Target, the transposase IS30-like HTH domain-containing protein: MEATVQRKTLTMEDRKVLAEMWAAGERAAVIAVKLGVCPDTVYKELKRGYTGTLNELSRPAYDPARGQAEYQRRLRNRGRWRRDKEEHHGAEAET

Starting nanobody, numbered sequentially along the chain: EVQLVESGGGLVQAGGSLRLSCVASGIIFGDSSIAWYRQPPGNERDWVATIDGLFEVYADSVKGRFTVSRDNAKNTLYLQMNSLEPEDTATYYCWDSNRKIWGQGTLVTVSS

Co-folded model of the target and the binder:
């Protein structure tokens, strides 16, 4: 696969751009265009990096490091047999 | 001439329900992050609820009683308020976080 075809996979740089735009009040659809993904991908990433608190604009606060760590954790688990799926589900949604 | 206009406020008995609306003109809400705030008499504005794409989040004081929703066909955000308490008395505002604009407010009075 060429790198341009893989741009639908968010990089850490993409997550930092997402975090800056989100904190500035930008719409998810506009962020999606900027990153070359669909809006659903942006919302899924926001949920992965959700800190459990609100930012100053009363939006769900997003941490790009948390988003990347959660994505990488889930990616490793997809390549493995899923005996313990429920045990791996994040319980941190409320923090 | 971008405006948010709240409506649906009024006087209601404790335990009752109201549905507030926030209609946008001059813009299309779309997937905008919209929040409800309220300002009790003589107090600061307090956050109530936010709807933002796949997120609906609520202040603890209203969780389970209030529901935020969106109707994009009508360019309208709703706040359904059930089991109202006198402490819910306030002027309710909608807030567009993306454009950083406030509505004018609608007064809700809950009598005991």

All structures and outcomes below are computational predictions, and none was measured in an assay.

## Mutant 1

The swaps S32V/S33A/D52F were predicted to strengthen binding greatly over the starting nanobody. In CDR2, Asp52 had rested against target Trp22 and formed a salt bridge with target Arg59. Phe52 gave up that charge pair but reached target Trp22, Ala28, Tyr43 and Leu46, a largely nonpolar patch well suited to an aromatic ring. In CDR1, Val32 sat against target Arg27, which serine had only grazed, while Ala33 lost most of the contact with target Arg59. Binder Ser97 also exchanged a hydrogen bond to the backbone of target Leu57 for one to target Arg59.

Covering the nonpolar patch was a plausible source of the gain, although this mutant did not separate the swaps. All three were carried forward, and it became the incumbent, the best design so far.

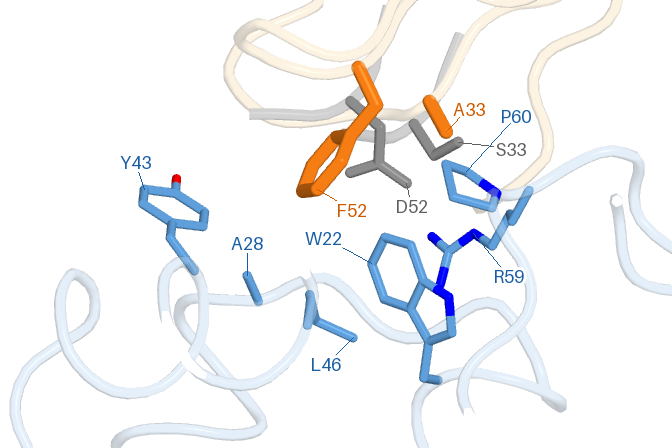
D52F and S33A are shown near target Trp22, Tyr43, Leu46 and Arg59, with old side chains in gray, new ones in orange and target residues in blue. Here and below, any dashes link polar atoms that lie close in one sampled model; the text goes by what most predictions agree on, which may be fewer bonds.

## Mutant 2

I28M/S97R gave a large predicted loss, and the incumbent was retained. Ile28 in CDR1 had made only glancing contact with target Arg27, whereas Ser97 in CDR3 had lain against target Arg59 and hydrogen-bonded to it. The mutant could not be placed reliably on the target, so its new contacts were unknown. A long, positively charged side chain beside target Arg59 may have caused crowding and repulsion, though a contribution from I28M could not be excluded.

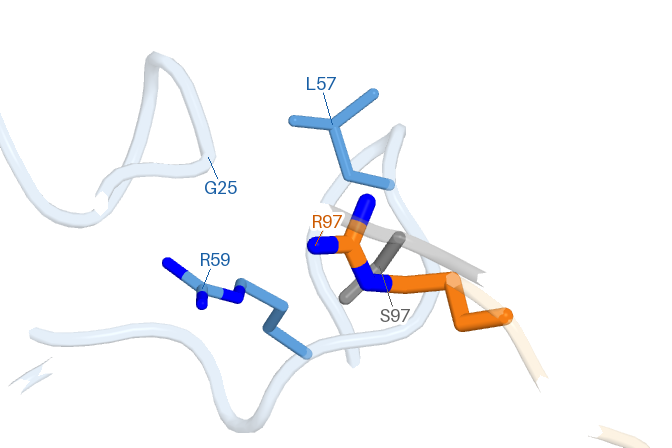
S97R is shown with target Gly25, Leu57 and Arg59.

## Mutant 3

With S97N alone, the nanobody was a much poorer predicted binder, and the swap was discarded. Binder Ser97 had fitted closely against target Arg59 while hydrogen-bonding to it, and no dependable complex emerged with asparagine. Because asparagine is neutral and can also form hydrogen bonds, polarity alone appeared insufficient here. A need for serine's small size or bonding geometry would fit both this result and the earlier one with arginine.

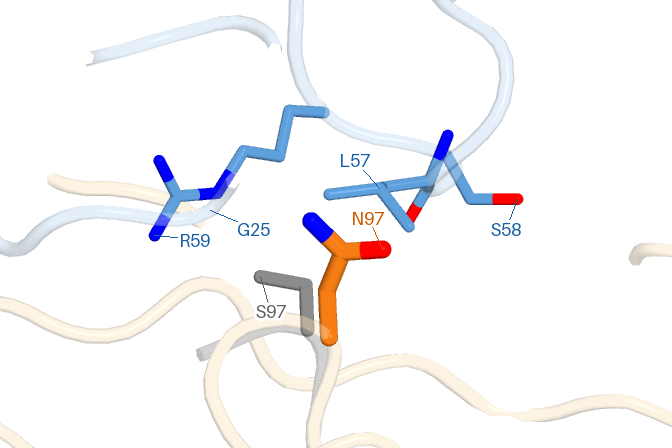
S97N is laid onto the incumbent's pose beside target Gly25, Leu57, Ser58 and Arg59.

## Mutant 4

F29Y/F52L/N98R was predicted to weaken binding sharply and was not kept. In the incumbent, Phe29 of CDR1 had only brushed target Arg27, and Phe52 had occupied the patch around target Trp22. Asn98 of CDR3 had bonded to the backbone of target Gly25 while leaning on target Arg27. The mutant's position on the target was uncertain. Leucine may have covered the patch less fully than the ring, and arginine may have been repelled by target Arg27, but neither effect was isolated.

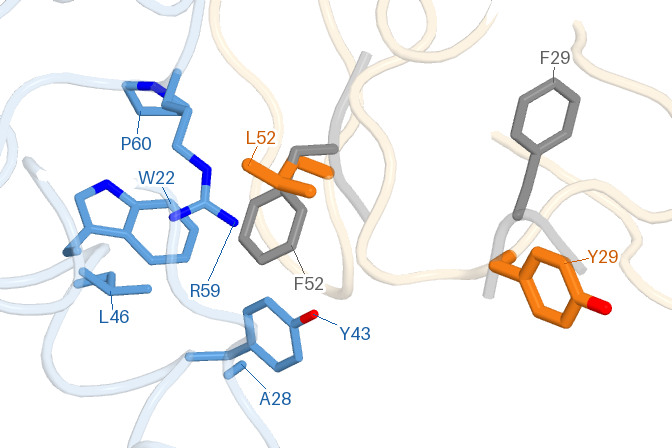
F52L and F29Y are shown with target residues including Trp22, Ala28, Tyr43 and Leu46.

## Mutant 5

The reversion F52D produced a large predicted loss, so phenylalanine stayed. The swap removed the ring that had contacted target Trp22, Ala28, Tyr43 and Leu46, and the resulting model was too uncertain to show whether the original salt bridge returned. With binder Val32 and Ala33 still present, this comparison showed that the incumbent depended on Phe52. A carboxylate is costly to strip of water and was probably a poor match for this nonpolar surface.

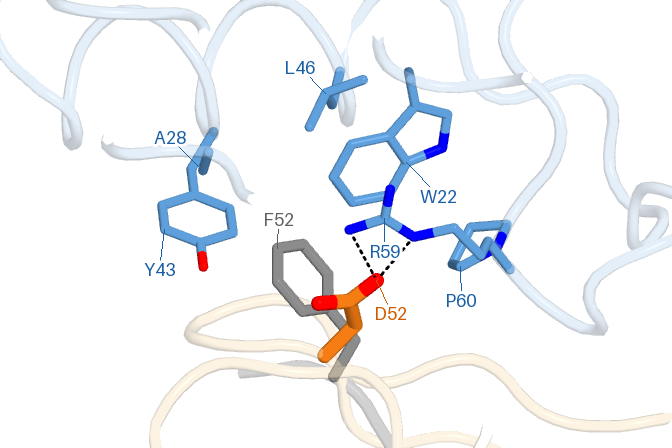
F52D is shown among target Trp22, Ala28, Tyr43, Leu46, Arg59 and Pro60.

## Mutant 6

G30N/R99Y made a poorer predicted binder, leaving the incumbent in place. Gly30 in CDR1 had no consistent contact with the target, and Asn30 only skimmed target Tyr43. In CDR3, Arg99 had been near the like-charged target Arg27, and Tyr99 removed that pairing while making little contact of its own. These contacts did not explain the loss. One possibility was that CDR1 benefited from the backbone freedom of glycine.

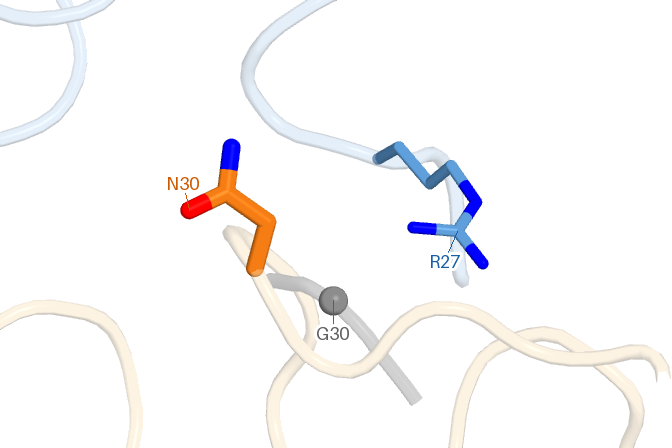
G30N is shown with target Arg27.

## Mutant 7

A large predicted loss followed D31E/V57F, and both swaps were dropped. Asp31 in CDR1 had been closely engaged in the incumbent, lying against target Arg27 in a salt bridge and hydrogen-bonding to target Tyr43 and the backbone of target Ala28 and Ala29. Val57 in CDR2 had scarcely reached target Tyr50 and Leu54. No trustworthy arrangement was found for the mutant. Glutamate kept the charge, but its extra methylene may have pushed the carboxylate out of register with the target backbone. The bulk of binder Phe57 could also have interfered.

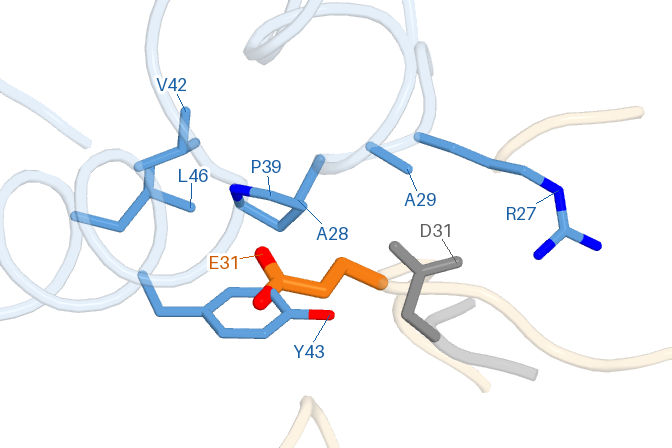
D31E is overlaid on the incumbent's pose near target Arg27, Ala28, Ala29 and Tyr43.

## Mutant 8

D31E/N98D was predicted to weaken binding greatly, and the incumbent stood. Besides lengthening binder Asp31, it put a carboxylate in place of the Asn98 amide, at a position that had bonded to the backbone of target Gly25. The new contacts could not be assigned with confidence. Added negative charge near target Arg27 did not rescue the design, perhaps because an aspartate side chain cannot donate a hydrogen bond. The recurrence of a loss with D31E cast suspicion on that swap, although it was never tested alone.

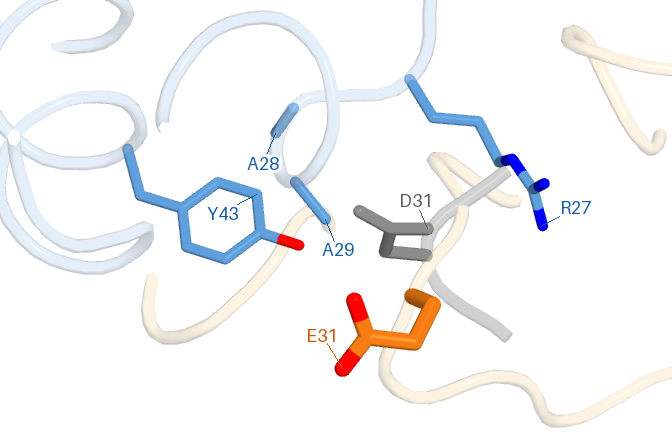
D31E is shown beside target Arg27, Ala28, Ala29 and Tyr43.

## Mutant 9

The F29Y/T50S mutant was a far poorer predicted binder and was set aside. Thr50 in CDR2 had hydrogen-bonded to the backbone of target Ser58, while binder Phe29 had been marginal to the interface. The mutant had no well-defined binding mode, and the old contacts offered little explanation, since serine retains a hydroxyl. Threonine's methyl group may have helped orient that hydroxyl, or Tyr29 may have disturbed the shape of CDR1.

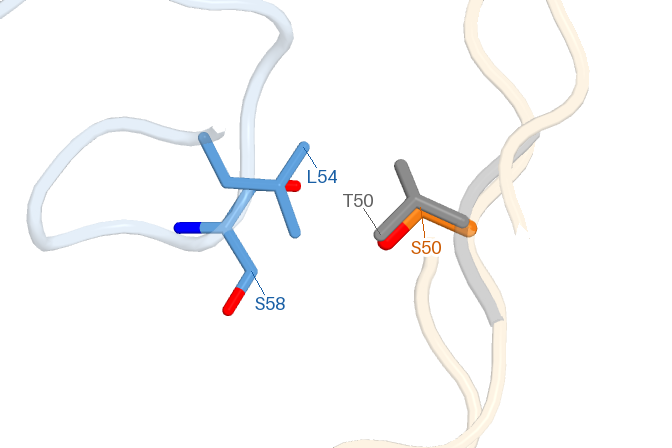
T50S is superimposed on the incumbent's pose next to target Leu54 and Ser58.

## Mutant 10

G53L/N98S gave a predicted gain and became the incumbent. Gly53 in CDR2 had lacked any stable contact, whereas Leu53 settled against target Tyr43, extending the nonpolar contact beside binder Phe52. Ser98 preserved the hydrogen bond that Asn98 had made to the backbone of target Gly25. It also traded contact with target Arg27 for a hydrogen bond to target Arg59. Either the added packing or the new polar link could have accounted for the gain, and both swaps were carried forward.

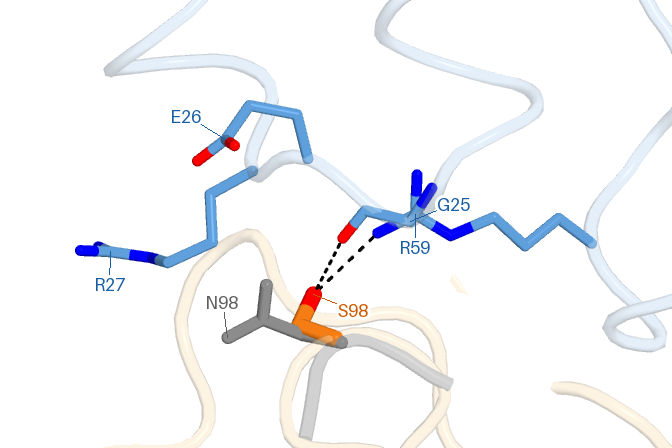
N98S is shown with target Gly25, Glu26, Arg27 and Arg59.

## Mutant 11

V57A/S98N/K100N was predicted to weaken binding substantially and was rejected. In the incumbent, Val57 had contacted target Leu54, and Ser98 had linked target Gly25 and Arg59. Lys100 in CDR3 had bonded to the backbone of target Ala24 and lain along target Leu57. The mutant's placement was unreliable. Asn100 may have been too short to reproduce lysine's reach and aliphatic contact, and Asn98, though accommodated in earlier designs, may have forfeited the bond to target Arg59.

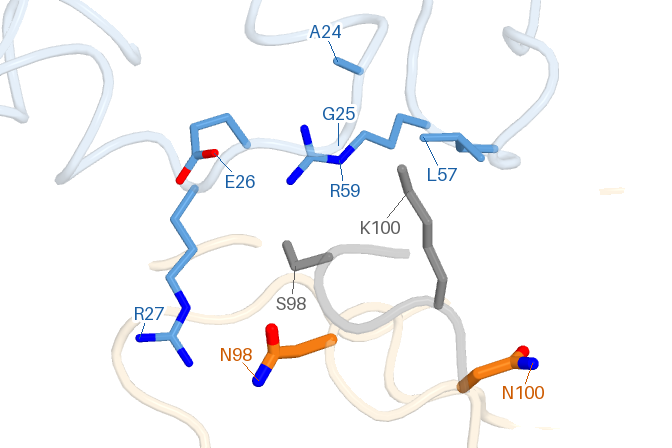
S98N and K100N are shown near target Ala24, Gly25, Leu57 and Arg59.

## Mutant 12

The CDR2 swaps T50H/F52L/F55L brought a large predicted loss, and none was adopted. Binder Thr50 had bonded to the backbone of target Ser58. Binder Phe52 had met target Trp22, Tyr43, Leu46 and Pro60, while binder Phe55 had covered target Lys47, Tyr50 and Pro60. No convincing complex was obtained. Leucines preserve hydrophobicity but lack the flat faces that fit well against aromatic and proline rings, and histidine may not have fitted in threonine's place. The individual effects remained unresolved.

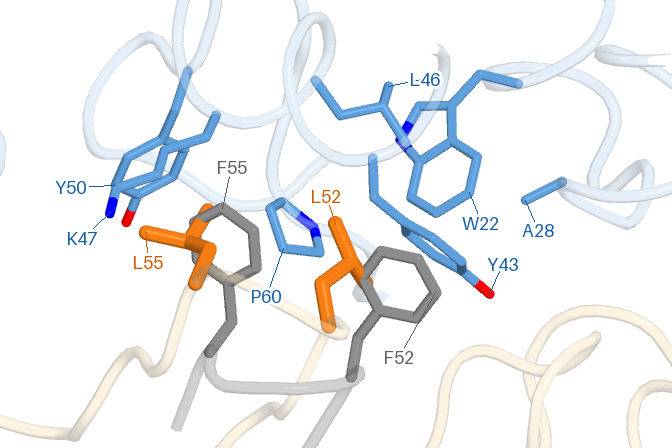
F52L and F55L are shown with target Trp22, Tyr43, Leu46, Lys47, Tyr50 and Pro60.

## Mutant 13

D31P/W95S/S97N yielded a much poorer predicted binder, so the incumbent was unchanged. Binder Asp31 had paired with target Arg27 and bonded to the backbone of target Ala28 and Ala29. In CDR3, Trp95 had bonded to the backbone of target Leu57, and Ser97 to target Arg59. The mutant's interface could not be defined, but proline could supply neither the charge nor the side-chain hydrogen bonds of aspartate, and serine lacked tryptophan's reach. S97N had already caused a large predicted loss alone, so the cost of the other swaps was unclear.

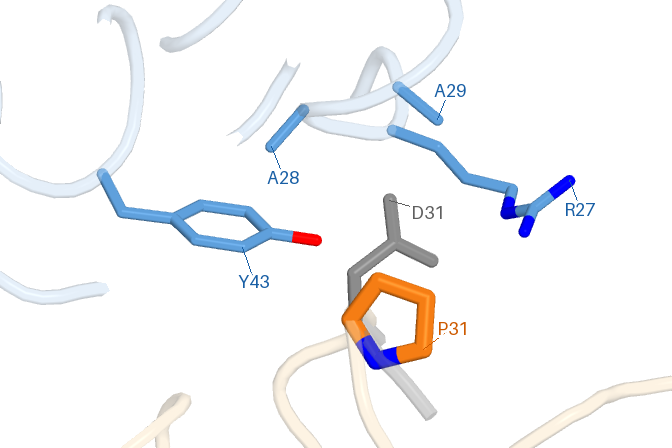
D31P is laid onto the incumbent's pose beside target Arg27, Ala28, Ala29 and Tyr43.

## Mutant 14

With A35L/F52P/L53V, binding was predicted to weaken greatly, and the swaps were abandoned. Ala35 in CDR1 had just reached target Ser58, Phe52 had filled the patch around target Trp22, and Leu53 had rested on target Tyr43. The prediction did not settle on a credible orientation. Proline removed the aromatic ring and may have distorted CDR2, consistent with the losses in other mutants that replaced Phe52. The shorter Val53 or the bulkier Leu35 could also have contributed.

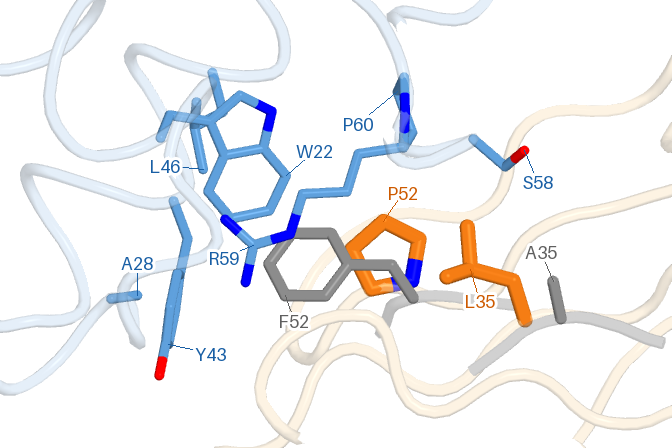
F52P and A35L are shown with target residues including Trp22, Tyr43, Leu46 and Ser58.

## Mutant 15

V57A on its own was predicted to strengthen binding and was carried into the incumbent. Binder Val57 had pressed against target Leu54, which Ala57 hardly reached. Binder Phe55 gained contact with target Leu54 and lost it with target Lys47, while binder Asp31 stopped packing against target Arg27 but kept the salt bridge. The smaller side chain may have allowed Phe55 to seat more favorably. The result also suggested that the loss in mutant 11 arose from S98N, K100N or the combination of swaps, rather than from V57A alone.

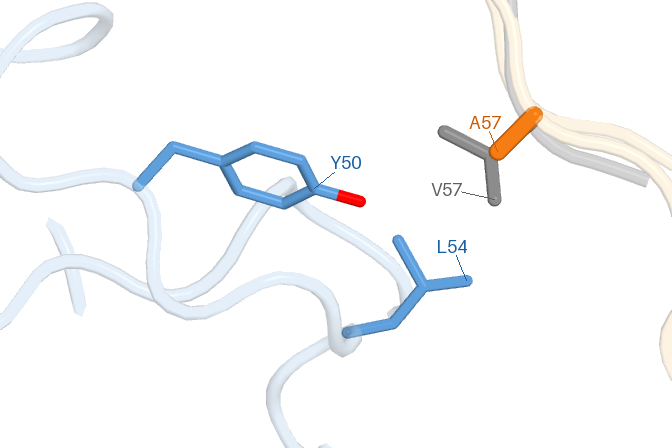
V57A is shown next to target Tyr50 and Leu54.

## Mutant 16

D31Y/F55R/S97L led to a large predicted loss and was not retained. Binder Asp31 had engaged target Arg27 and the adjoining backbone, Phe55 had covered target Tyr50, Leu54 and Pro60, and Ser97 had bonded to target Arg59. The model was too doubtful to reveal what replaced these contacts. Any of the swaps could have been responsible, since tyrosine removed a complementary charge, arginine brought charge to a largely nonpolar surface, and leucine added bulk in place of a hydroxyl.

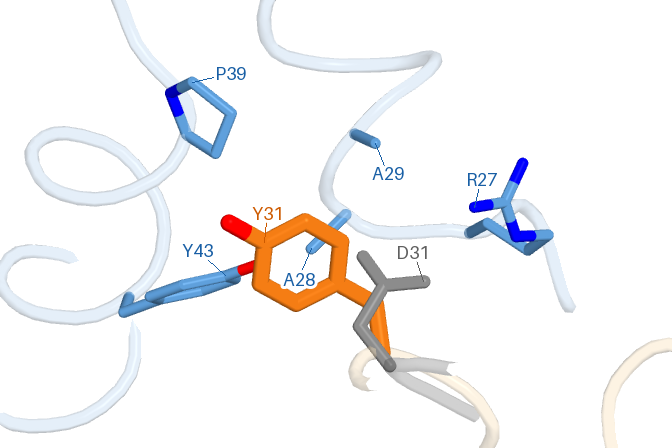
D31Y is overlaid on the incumbent's pose near target Arg27, Ala28, Ala29, Pro39 and Tyr43.

## Final design and target preferences

The best design overall was mutant 15, which carried S32V/S33A/D52F/G53L/V57A/N98S. It was a far better predicted binder than the starting nanobody, and its interface was modelled with confidence.

Final sequence: EVQLVESGGGLVQAGGSLRLSCVASGIIFGDVAIAWYRQPPGNERDWVATIFLLFEAYADSVKGRFTVSRDNAKNTLYLQMNSLEPEDTATYYCWDSSRKIWGQGTLVTVSS

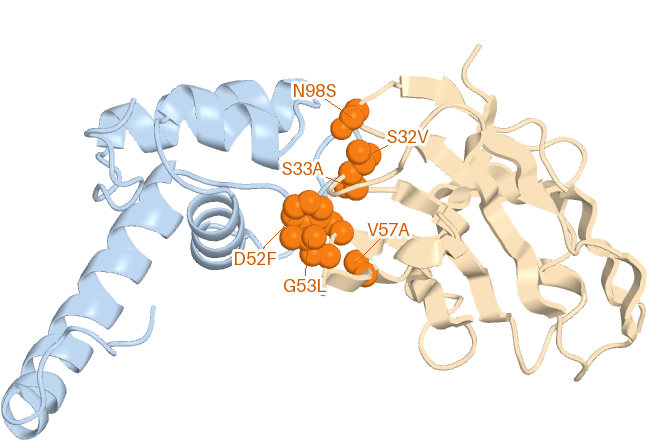
The whole final complex is shown with the target in pale blue, the binder in pale orange and the side chains that differ from the start as orange spheres.

The predictions favored a hydrophobic CDR2. The clearest evidence was for phenylalanine at binder position 52, against target Trp22, Tyr43 and Leu46. Leu53 extended the contact with target Tyr43, and Phe55 covered target Tyr50, Leu54 and Pro60, although neither was tested alone. At nearby binder position 57, alanine was preferred to valine.

Around this core, the favored designs used compact polar side chains: Asp31 toward target Arg27 and the adjoining backbone, Thr50 toward the backbone of target Ser58, and Ser97 and Ser98 toward target Arg59. Binder Trp95 and Lys100 supplied further bonds to the target backbone, and Val32 lay against target Arg27. The framework residues Tyr37 and Trp47 contacted target Ser58 and Leu54, respectively, but were never varied.

Single swaps argued directly against aspartate at binder position 52 and asparagine at 97. Combined swaps suggested also avoiding other bulky residues at 97, replacement of Asp31 even by glutamate, loss of the ring at 52 or 55, shortening of Lys100, and new positive charge beside target Arg27 or Arg59.